Biochemist: The target is a putative zinc ribbon domain-containing protein from Bacteroidota.

Target sequence: MANKHFCQSCSMSMDSPELFGTEKDGSKNSDYCKYCYMNGEFTNPGLTLEEMKEHMMKLMDKDKLPDDIVEVAINRLPYLKRWSKKVTLL

Starting minibinder: NPKELMKKKVQKTRKDIKLLLILAKMEFEIQLKKIRRKEKKGKTKLSDDDKNEIISALAAYVVAIQLHND

In silico complex, binder last:
Amino acid sequence: MANKHFCQSCSMSMDSPELFGTEKDGSKNSDYCKYCYMNGEFTNPGLTLEEMKEHMMKLMDKDKLPDDIVEVAINRLPYLKRWSKKVTLL
Amino acid sequence: NPKELMKKKVQKTRKDIKLLLILAKMEFEIQLKKIRRKEKKGKTKLSDDDKNEIISALAAYVVAIQLHND
């Protein structure tokens, strides 16, 4: 039984090392998928959590996905490593 | 050299990004049809695996759209 990995940027399932992102030295990074993280950098470095939510919501709304799926998809994002941050003052 | 690796990935991945977009869209549509079939049969609650499958396909499709548009 394989351990589950989820991309800590987009939440994509990563069931094999082929889906893992890469560091600058070519080694695998099991925290991020190969589409989000290449050569030690995010492929979309300026993307914000709010923008990621918007992109997902637009697609889910267009195809009228059930509310419980929308809720899980959106609520999962803030807990991913890329988007979670230490508490900061405004 | 990170610049050389990134340049090589961009050239190869331009074709791979287009293919990824096609495959991600197809996978998302397959998962969406699965959800529609379960809704038609009166299922009241999707399993965690069902939710993870479509959310994974959605996430890949969202990222593929972003990469393709860049």

Structural biologist: All the structures and binding outcomes here are computed, not measured.

Biochemist: Tell me whether swapping in M6N, L20M, D49W and S56V affects how the binder binds.

Structural biologist: It seems to: predicted binding weakens greatly. Originally, binder Leu20 touches target Tyr35, binder Asp49 forms a salt bridge with target Lys4, and binder Ser56 lies against target Met12 while hydrogen-bonding to the Ser13 backbone. The variant cannot be placed reliably, so no single swap takes the blame. The start remains the working design.

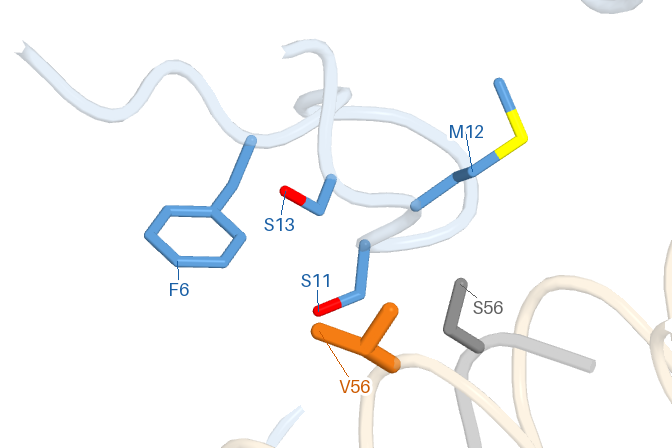
S56V beside target Phe6, Ser11, Met12 and Ser13, with the old side chain gray, the new one orange and target residues blue. Dashes in these pictures mark polar contacts in a single prediction; the discussion ignores those that don't recur across predictions.

Biochemist: Does L46F give better affinity than the working design has?

Structural biologist: Yes, better predicted affinity. In this binder loop, leucine touches target Ile69, whereas phenylalanine reaches Pro66 too. The broader ring probably covers that nonpolar patch more fully, although binder Asp49 loses its salt bridge. L46F is kept.

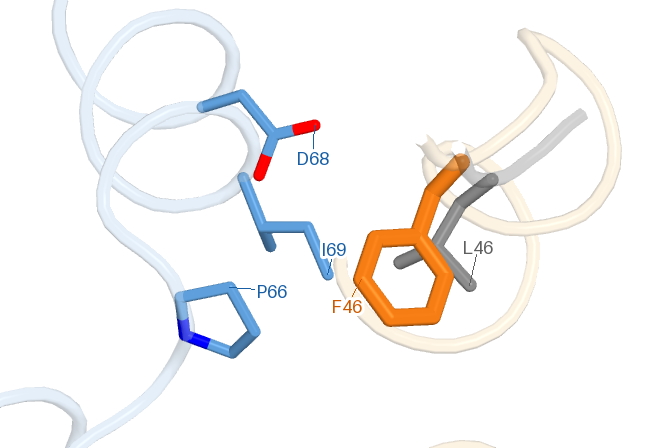
L46F near target Pro66, Asp68 and Ile69.

Biochemist: Assess whether K9L with D70Q is likely to gain or lose affinity.

Structural biologist: It is predicted to gain. At the binder's tail, Asp70 has no steady partner, but Gln70 hydrogen-bonds to the backbone of target Thr43. Binder position 9 makes no lasting contact either way. The new bond is a plausible cause, though neither swap is tested alone. Both carry forward.

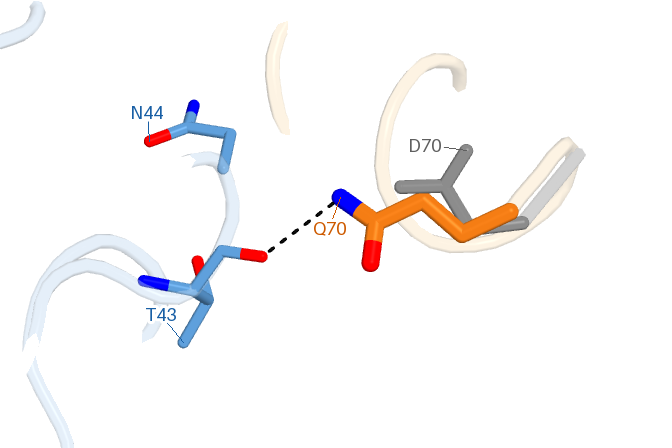
D70Q near target Thr43 and Asn44.

Biochemist: Does binding survive Q31R and E39R intact?

Structural biologist: No, it is predicted to weaken. In the binder's second helix, position 31 stays out of contact, while Arg39 rests against target Pro66, which glutamate only grazes. Elsewhere, binder Leu32 gains target Leu65 and binder Ala60 loses target Met12. These mixed changes don't clearly explain the drop. Neither swap stays.

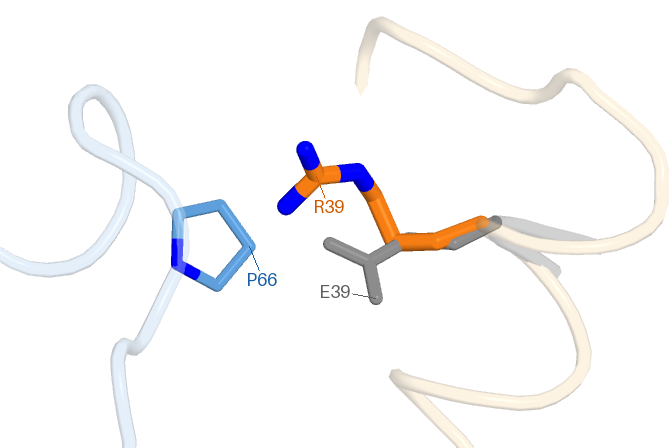
E39R beside target Pro66.

Biochemist: I'm deciding whether to order the variant with Q11P, R36S, T44K and Q66V. Does it bind better or worse than the working design?

Structural biologist: Better, by prediction. In the binder's third helix, Gln66 hydrogen-bonds to target Asn44 and His55; valine trades those bonds for nonpolar contact with target Leu47. Binder Pro11, in a loop, newly meets target Tyr35. Binder Ser36 gives up arginine's bond to the target Asp63 backbone, and binder Lys44 has no steady partner. Added nonpolar contact may outweigh the lost bonds, but the credit can't be divided. All four join the working design.

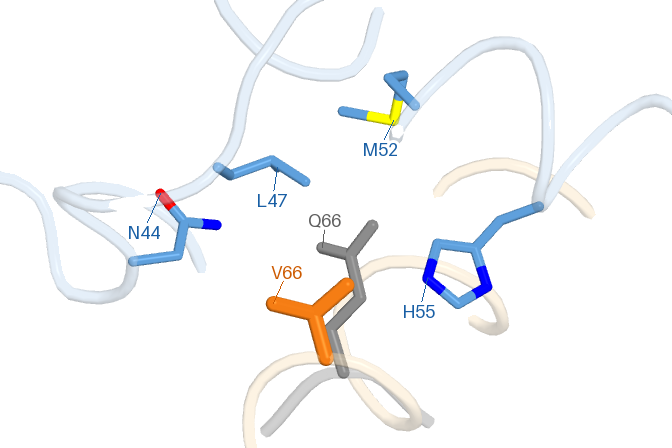
Q66V among target Asn44, Leu47, Met52 and His55.

Biochemist: Tell me whether P11A, F46W, K51T and A59L together affect binding.

Structural biologist: They seem to: modelled binding weakens sharply. Binder Ala59 sits against target Cys10 and Met12; leucine meets Cys10, Ser11, Met56 and Leu77, and the binder shifts, possibly from crowding. The other swaps lose proline's contact with target Tyr35, phenylalanine's with Pro66 and lysine's salt bridge to Asp68. Any could contribute, and none is kept.

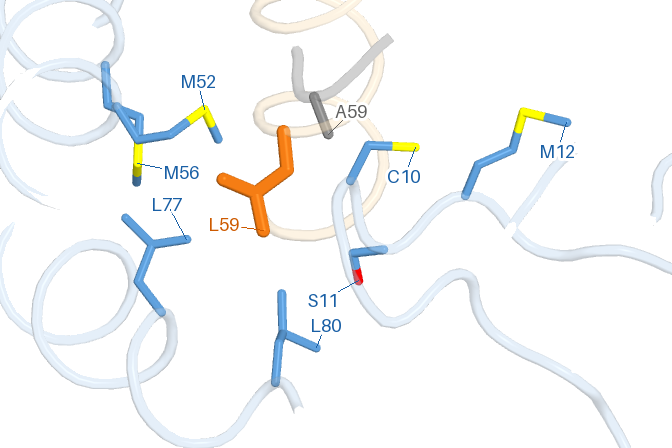
A59L among target Cys10, Ser11, Met12, Met56 and Leu77.

Biochemist: Does K7R give better affinity than the working design has?

Structural biologist: No, about equal predicted affinity. Lys7, in the binder's first helix, pairs with target Asp15, touches Leu19 and bonds through its own backbone to Lys34. Arginine keeps these and adds a salt bridge to target Glu18 and a hydrogen bond to Ser16. Competition from water may explain why the extras buy nothing. Lysine stays.

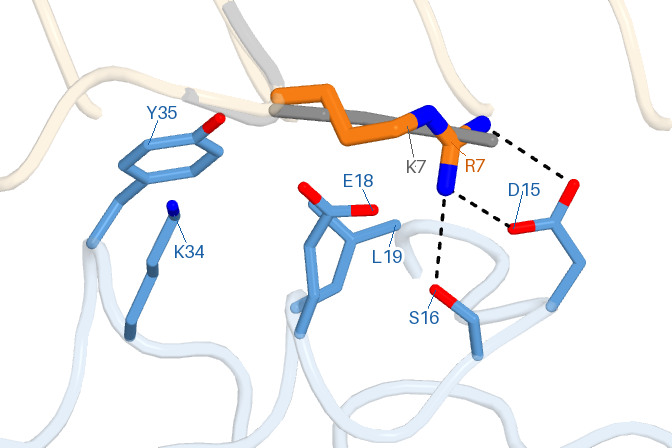
K7R near target Asp15, Ser16, Glu18, Leu19 and Lys34.

Biochemist: Is L20W with Q70Y likely to gain or lose affinity?

Structural biologist: It is expected to lose a great deal. Binder Trp20 touches target Tyr35, as leucine does. Binder Tyr70 exchanges the bond to target Thr43 for one to the Gly46 backbone and lies along Asn44 and Pro45, while binder Leu67 loses Thr43. The larger rings may fit awkwardly, but the contacts don't explain so large a loss. Both are dropped.

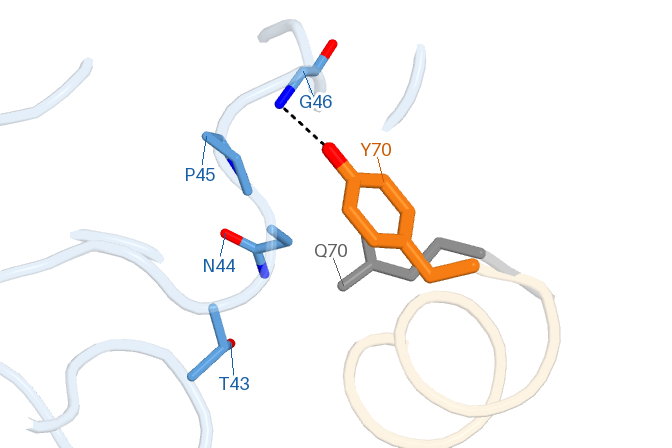
Q70Y beside target Thr43, Asn44, Pro45 and Gly46.

Biochemist: Does binding survive I54E intact?

Structural biologist: No, predicted binding falls steeply. Ile54, on the binder's third helix, nestles against target Leu65 and Ile69. Glutamate retains only Ile69, and binder Ile35 and Phe46 each lose a contact nearby. A carboxylate is costly to pull out of water, and this nonpolar patch probably offers nothing in return. Isoleucine stays.

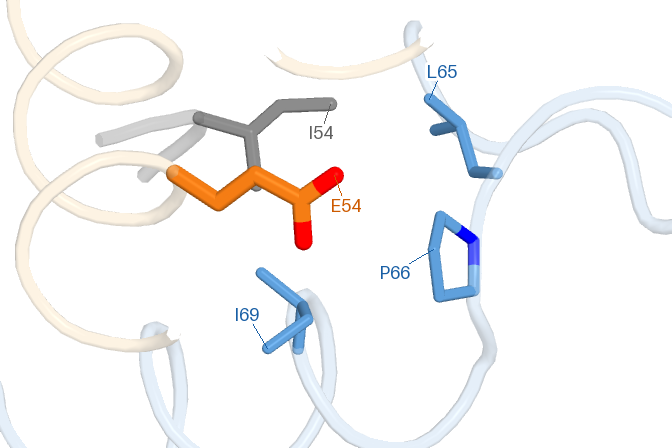
I54E near target Leu65, Pro66 and Ile69.

Biochemist: I'm considering ordering K8H. Does it bind better or worse?

Structural biologist: Neither; the prediction is about the same. Binder Lys8 forms a salt bridge with target Glu18, whereas histidine only brushes Glu18 and Lys34. Binder Val10 picks up target Met38, so the bridge seems either minor or compensated. The working design is unchanged.

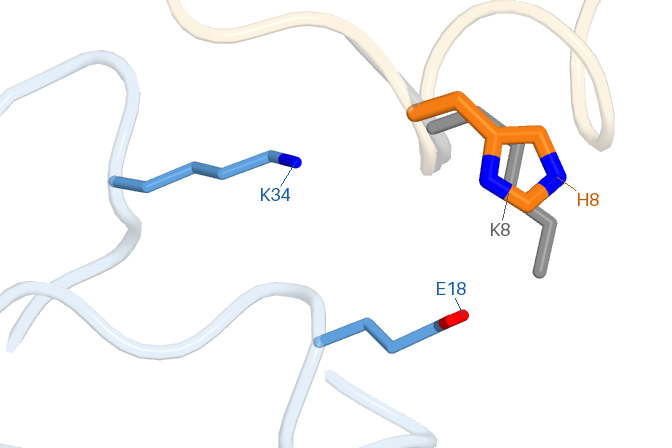
K8H near target Glu18 and Lys34.

Biochemist: Tell me whether L58E with V66M affects binding.

Structural biologist: It seems to: computed binding weakens. Binder Leu58 lies against target Met56, Leu59 and Met60, and glutamate keeps those neighbors, putting a charge among greasy side chains. Binder Met66 retains target Leu47 and adds His55. The charge is the likelier culprit, though this step doesn't isolate it. Neither swap is kept.

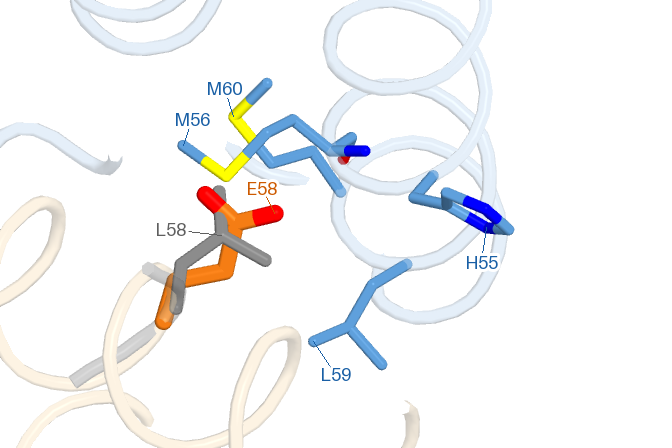
L58E among target His55, Met56, Leu59 and Met60.

Biochemist: Does I55M give better affinity than the working design has?

Structural biologist: No, poorer predicted affinity. Binder Ile55 spans Ile69, Val72 and Ala73 on a target helix, and methionine loses Ile69. Both side chains are hydrophobic, which suggests that isoleucine's branched shape matters here. It stays.

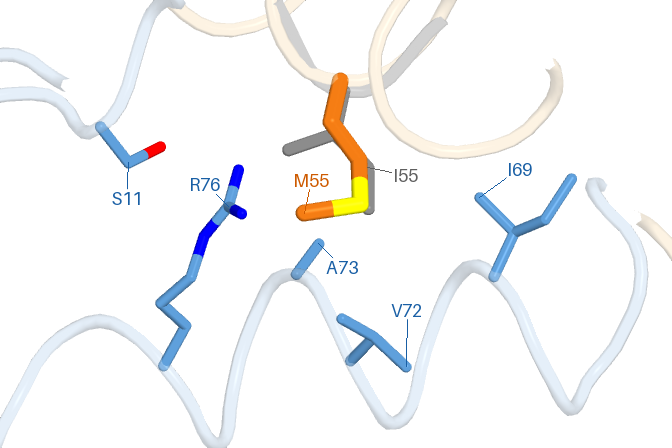
I55M beside target Ile69, Val72 and Ala73.

Biochemist: Assess whether combining M6Y, F28Y, F46E and A59M is likely to gain or lose affinity.

Structural biologist: It is predicted to lose. Binder Tyr6 adds contact with target Tyr35, and binder Tyr28 gains a hydrogen bond to target Asp63. However, binder Glu46 largely abandons the target's Pro66 and Ile69, while binder Met59 leaves target Met12 for Met52 and Met56. Losing the ring or enlarging the alanine could outweigh the gains. All four are set aside.

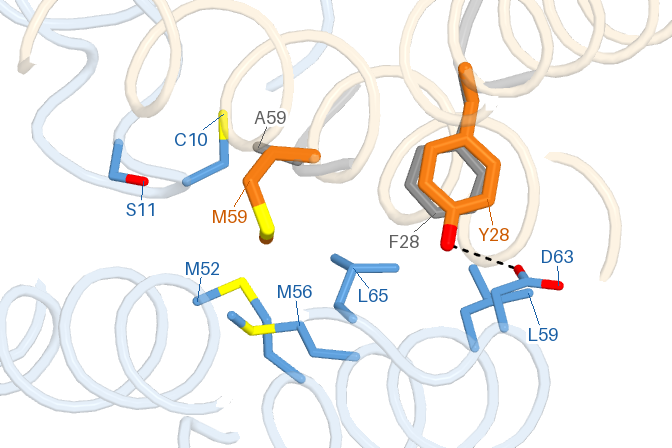
A59M and F28Y with target Cys10, Met52, Met56, Leu59 and Asp63.

Biochemist: Does binding survive S36R and N52D intact?

Structural biologist: Yes, it is predicted to hold about level. Binder Arg36 restores the bond to the target Asp63 backbone. Binder Asp52 replaces asparagine's hydrogen bond to target Arg76 with salt bridges to Arg76 and Lys4, still touching Phe6. The charges match, but perhaps only repay the cost of shedding water. Neither swap is adopted.

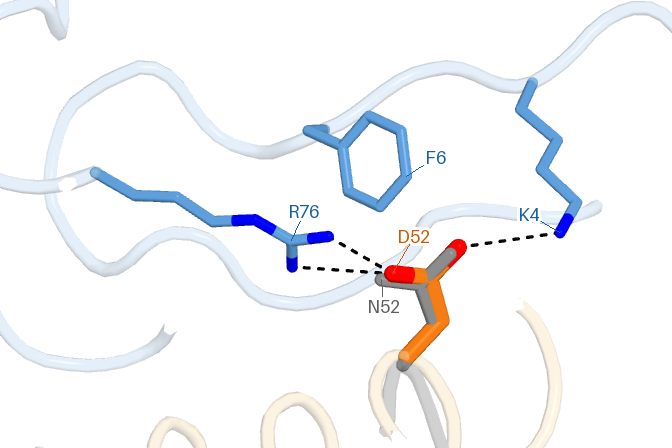
N52D near target Lys4, Phe6 and Arg76.

Biochemist: Before I order S56W, does it bind better or worse than the working design?

Structural biologist: Neither; modelled binding is about the same. Like binder Ser56, tryptophan touches target Met12 and Ser13 and bonds to the Ser13 backbone. It also reaches target Leu19, while binder Ile55 loses target Ile69. There seems to be room for bulk without a net reward, so serine stays.

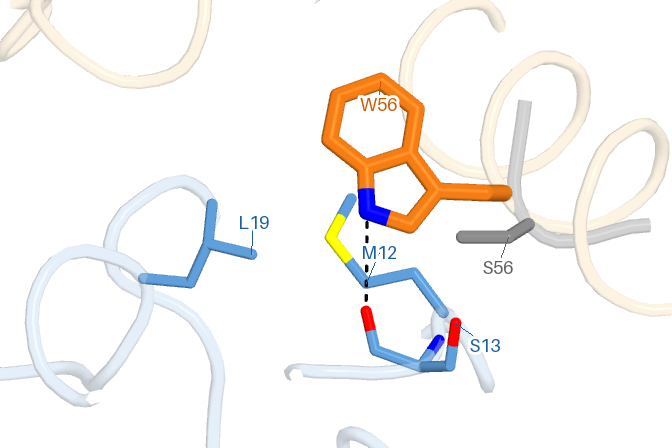
S56W beside target Met12, Ser13 and Leu19.

Biochemist: Tell me whether K7T with V62G affects binding.

Structural biologist: It seems to: predicted binding drops. Binder Thr7 loses the salt bridge to target Asp15 but touches Glu18 and Leu19. Binder Val62 fits against target Met52, His55 and Met56, whereas glycine merely skims Leu59. Glycine may leave a hollow and loosen the helix, though this step alone can't separate the swaps. The pair is dropped.

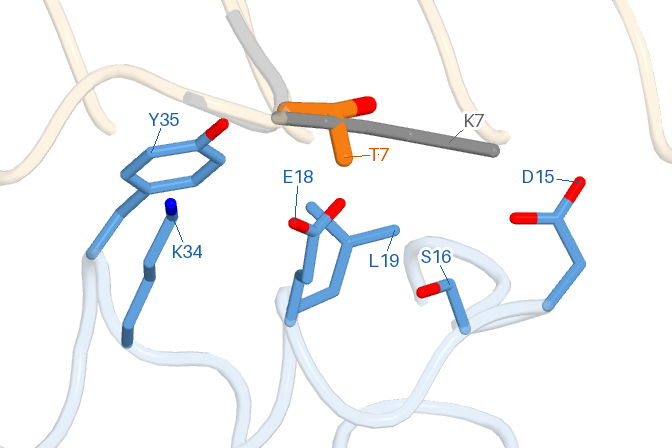
K7T, from the paired swap, near target Asp15, Glu18, Leu19 and Lys34.

Biochemist: Does K7T alone give better affinity than the working design has?

Structural biologist: No, about equal predicted affinity. Threonine again gives up target Asp15 while keeping Leu19 and the backbone bond to Lys34. That points to V62G as the cause of the previous loss. The working design keeps lysine.

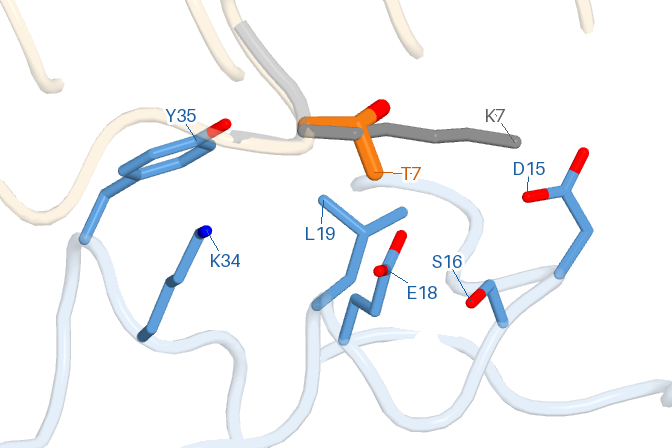
K7T alone, near target Asp15, Glu18, Leu19 and Lys34.

Biochemist: Is K7A likely to gain or lose affinity?

Structural biologist: Likely neither; predicted affinity holds. Alanine loses both target Asp15 and Leu19, leaving only its backbone bond to Lys34. Lysine, arginine, threonine and alanine all make that bond and fare alike, so this side chain apparently matters little. The swap isn't adopted.

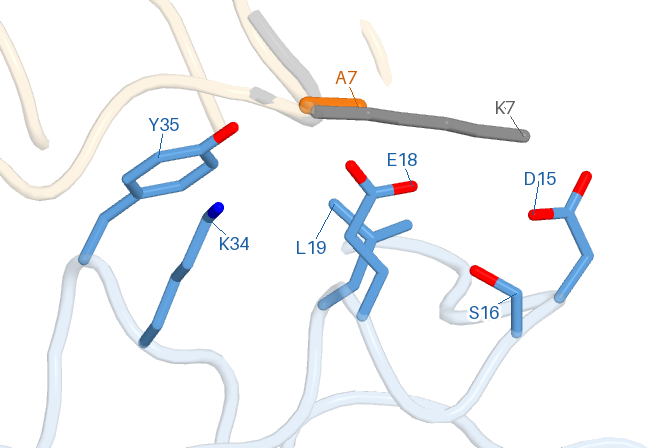
K7A near target Asp15, Leu19 and Lys34.

Biochemist: Which design comes out best overall?

Structural biologist: The one carrying K9L, Q11P, R36S, T44K, L46F, Q66V and D70Q, which is predicted to bind far better than the start.

Its sequence: NPKELMKKLVPKTRKDIKLLLILAKMEFEIQLKKISRKEKKGKKKFSDDDKNEIISALAAYVVAIVLHNQ

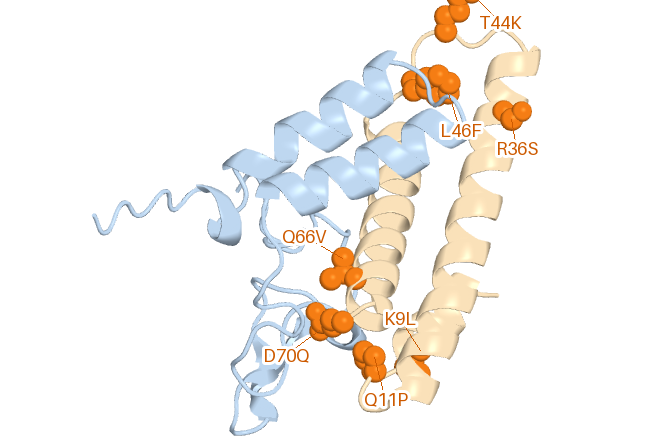
The final complex, with the target pale blue, the binder pale orange and side chains that differ from the start as orange spheres.

Biochemist: What does this target want from a binder?

Structural biologist: The predictions favor a nonpolar face on the binder's third helix: Ile54 and Ile55 against the target patch around Ile69, and Leu58 and Val62 against the target helix bearing Met56. Binder position 59 probably does best small, although larger residues appear only alongside other swaps.

Around that core, they favor phenylalanine at binder position 46, covering target Pro66 and Ile69. Binder Pro11, Val66 and Gln70 belong to favorable combinations, with their separate contributions unresolved. Binder positions 7, 8 and 56 tolerate change, and extra salt bridges bring no clear predicted gain.

The predictions argue against negative charge at binder position 54, and probably at 46 and 58, against methionine at 55 and glycine at 62, and against pairing tryptophan at 20 with tyrosine at 70. Above all, they favor hydrophobic side chains whose size and shape match the target's surface.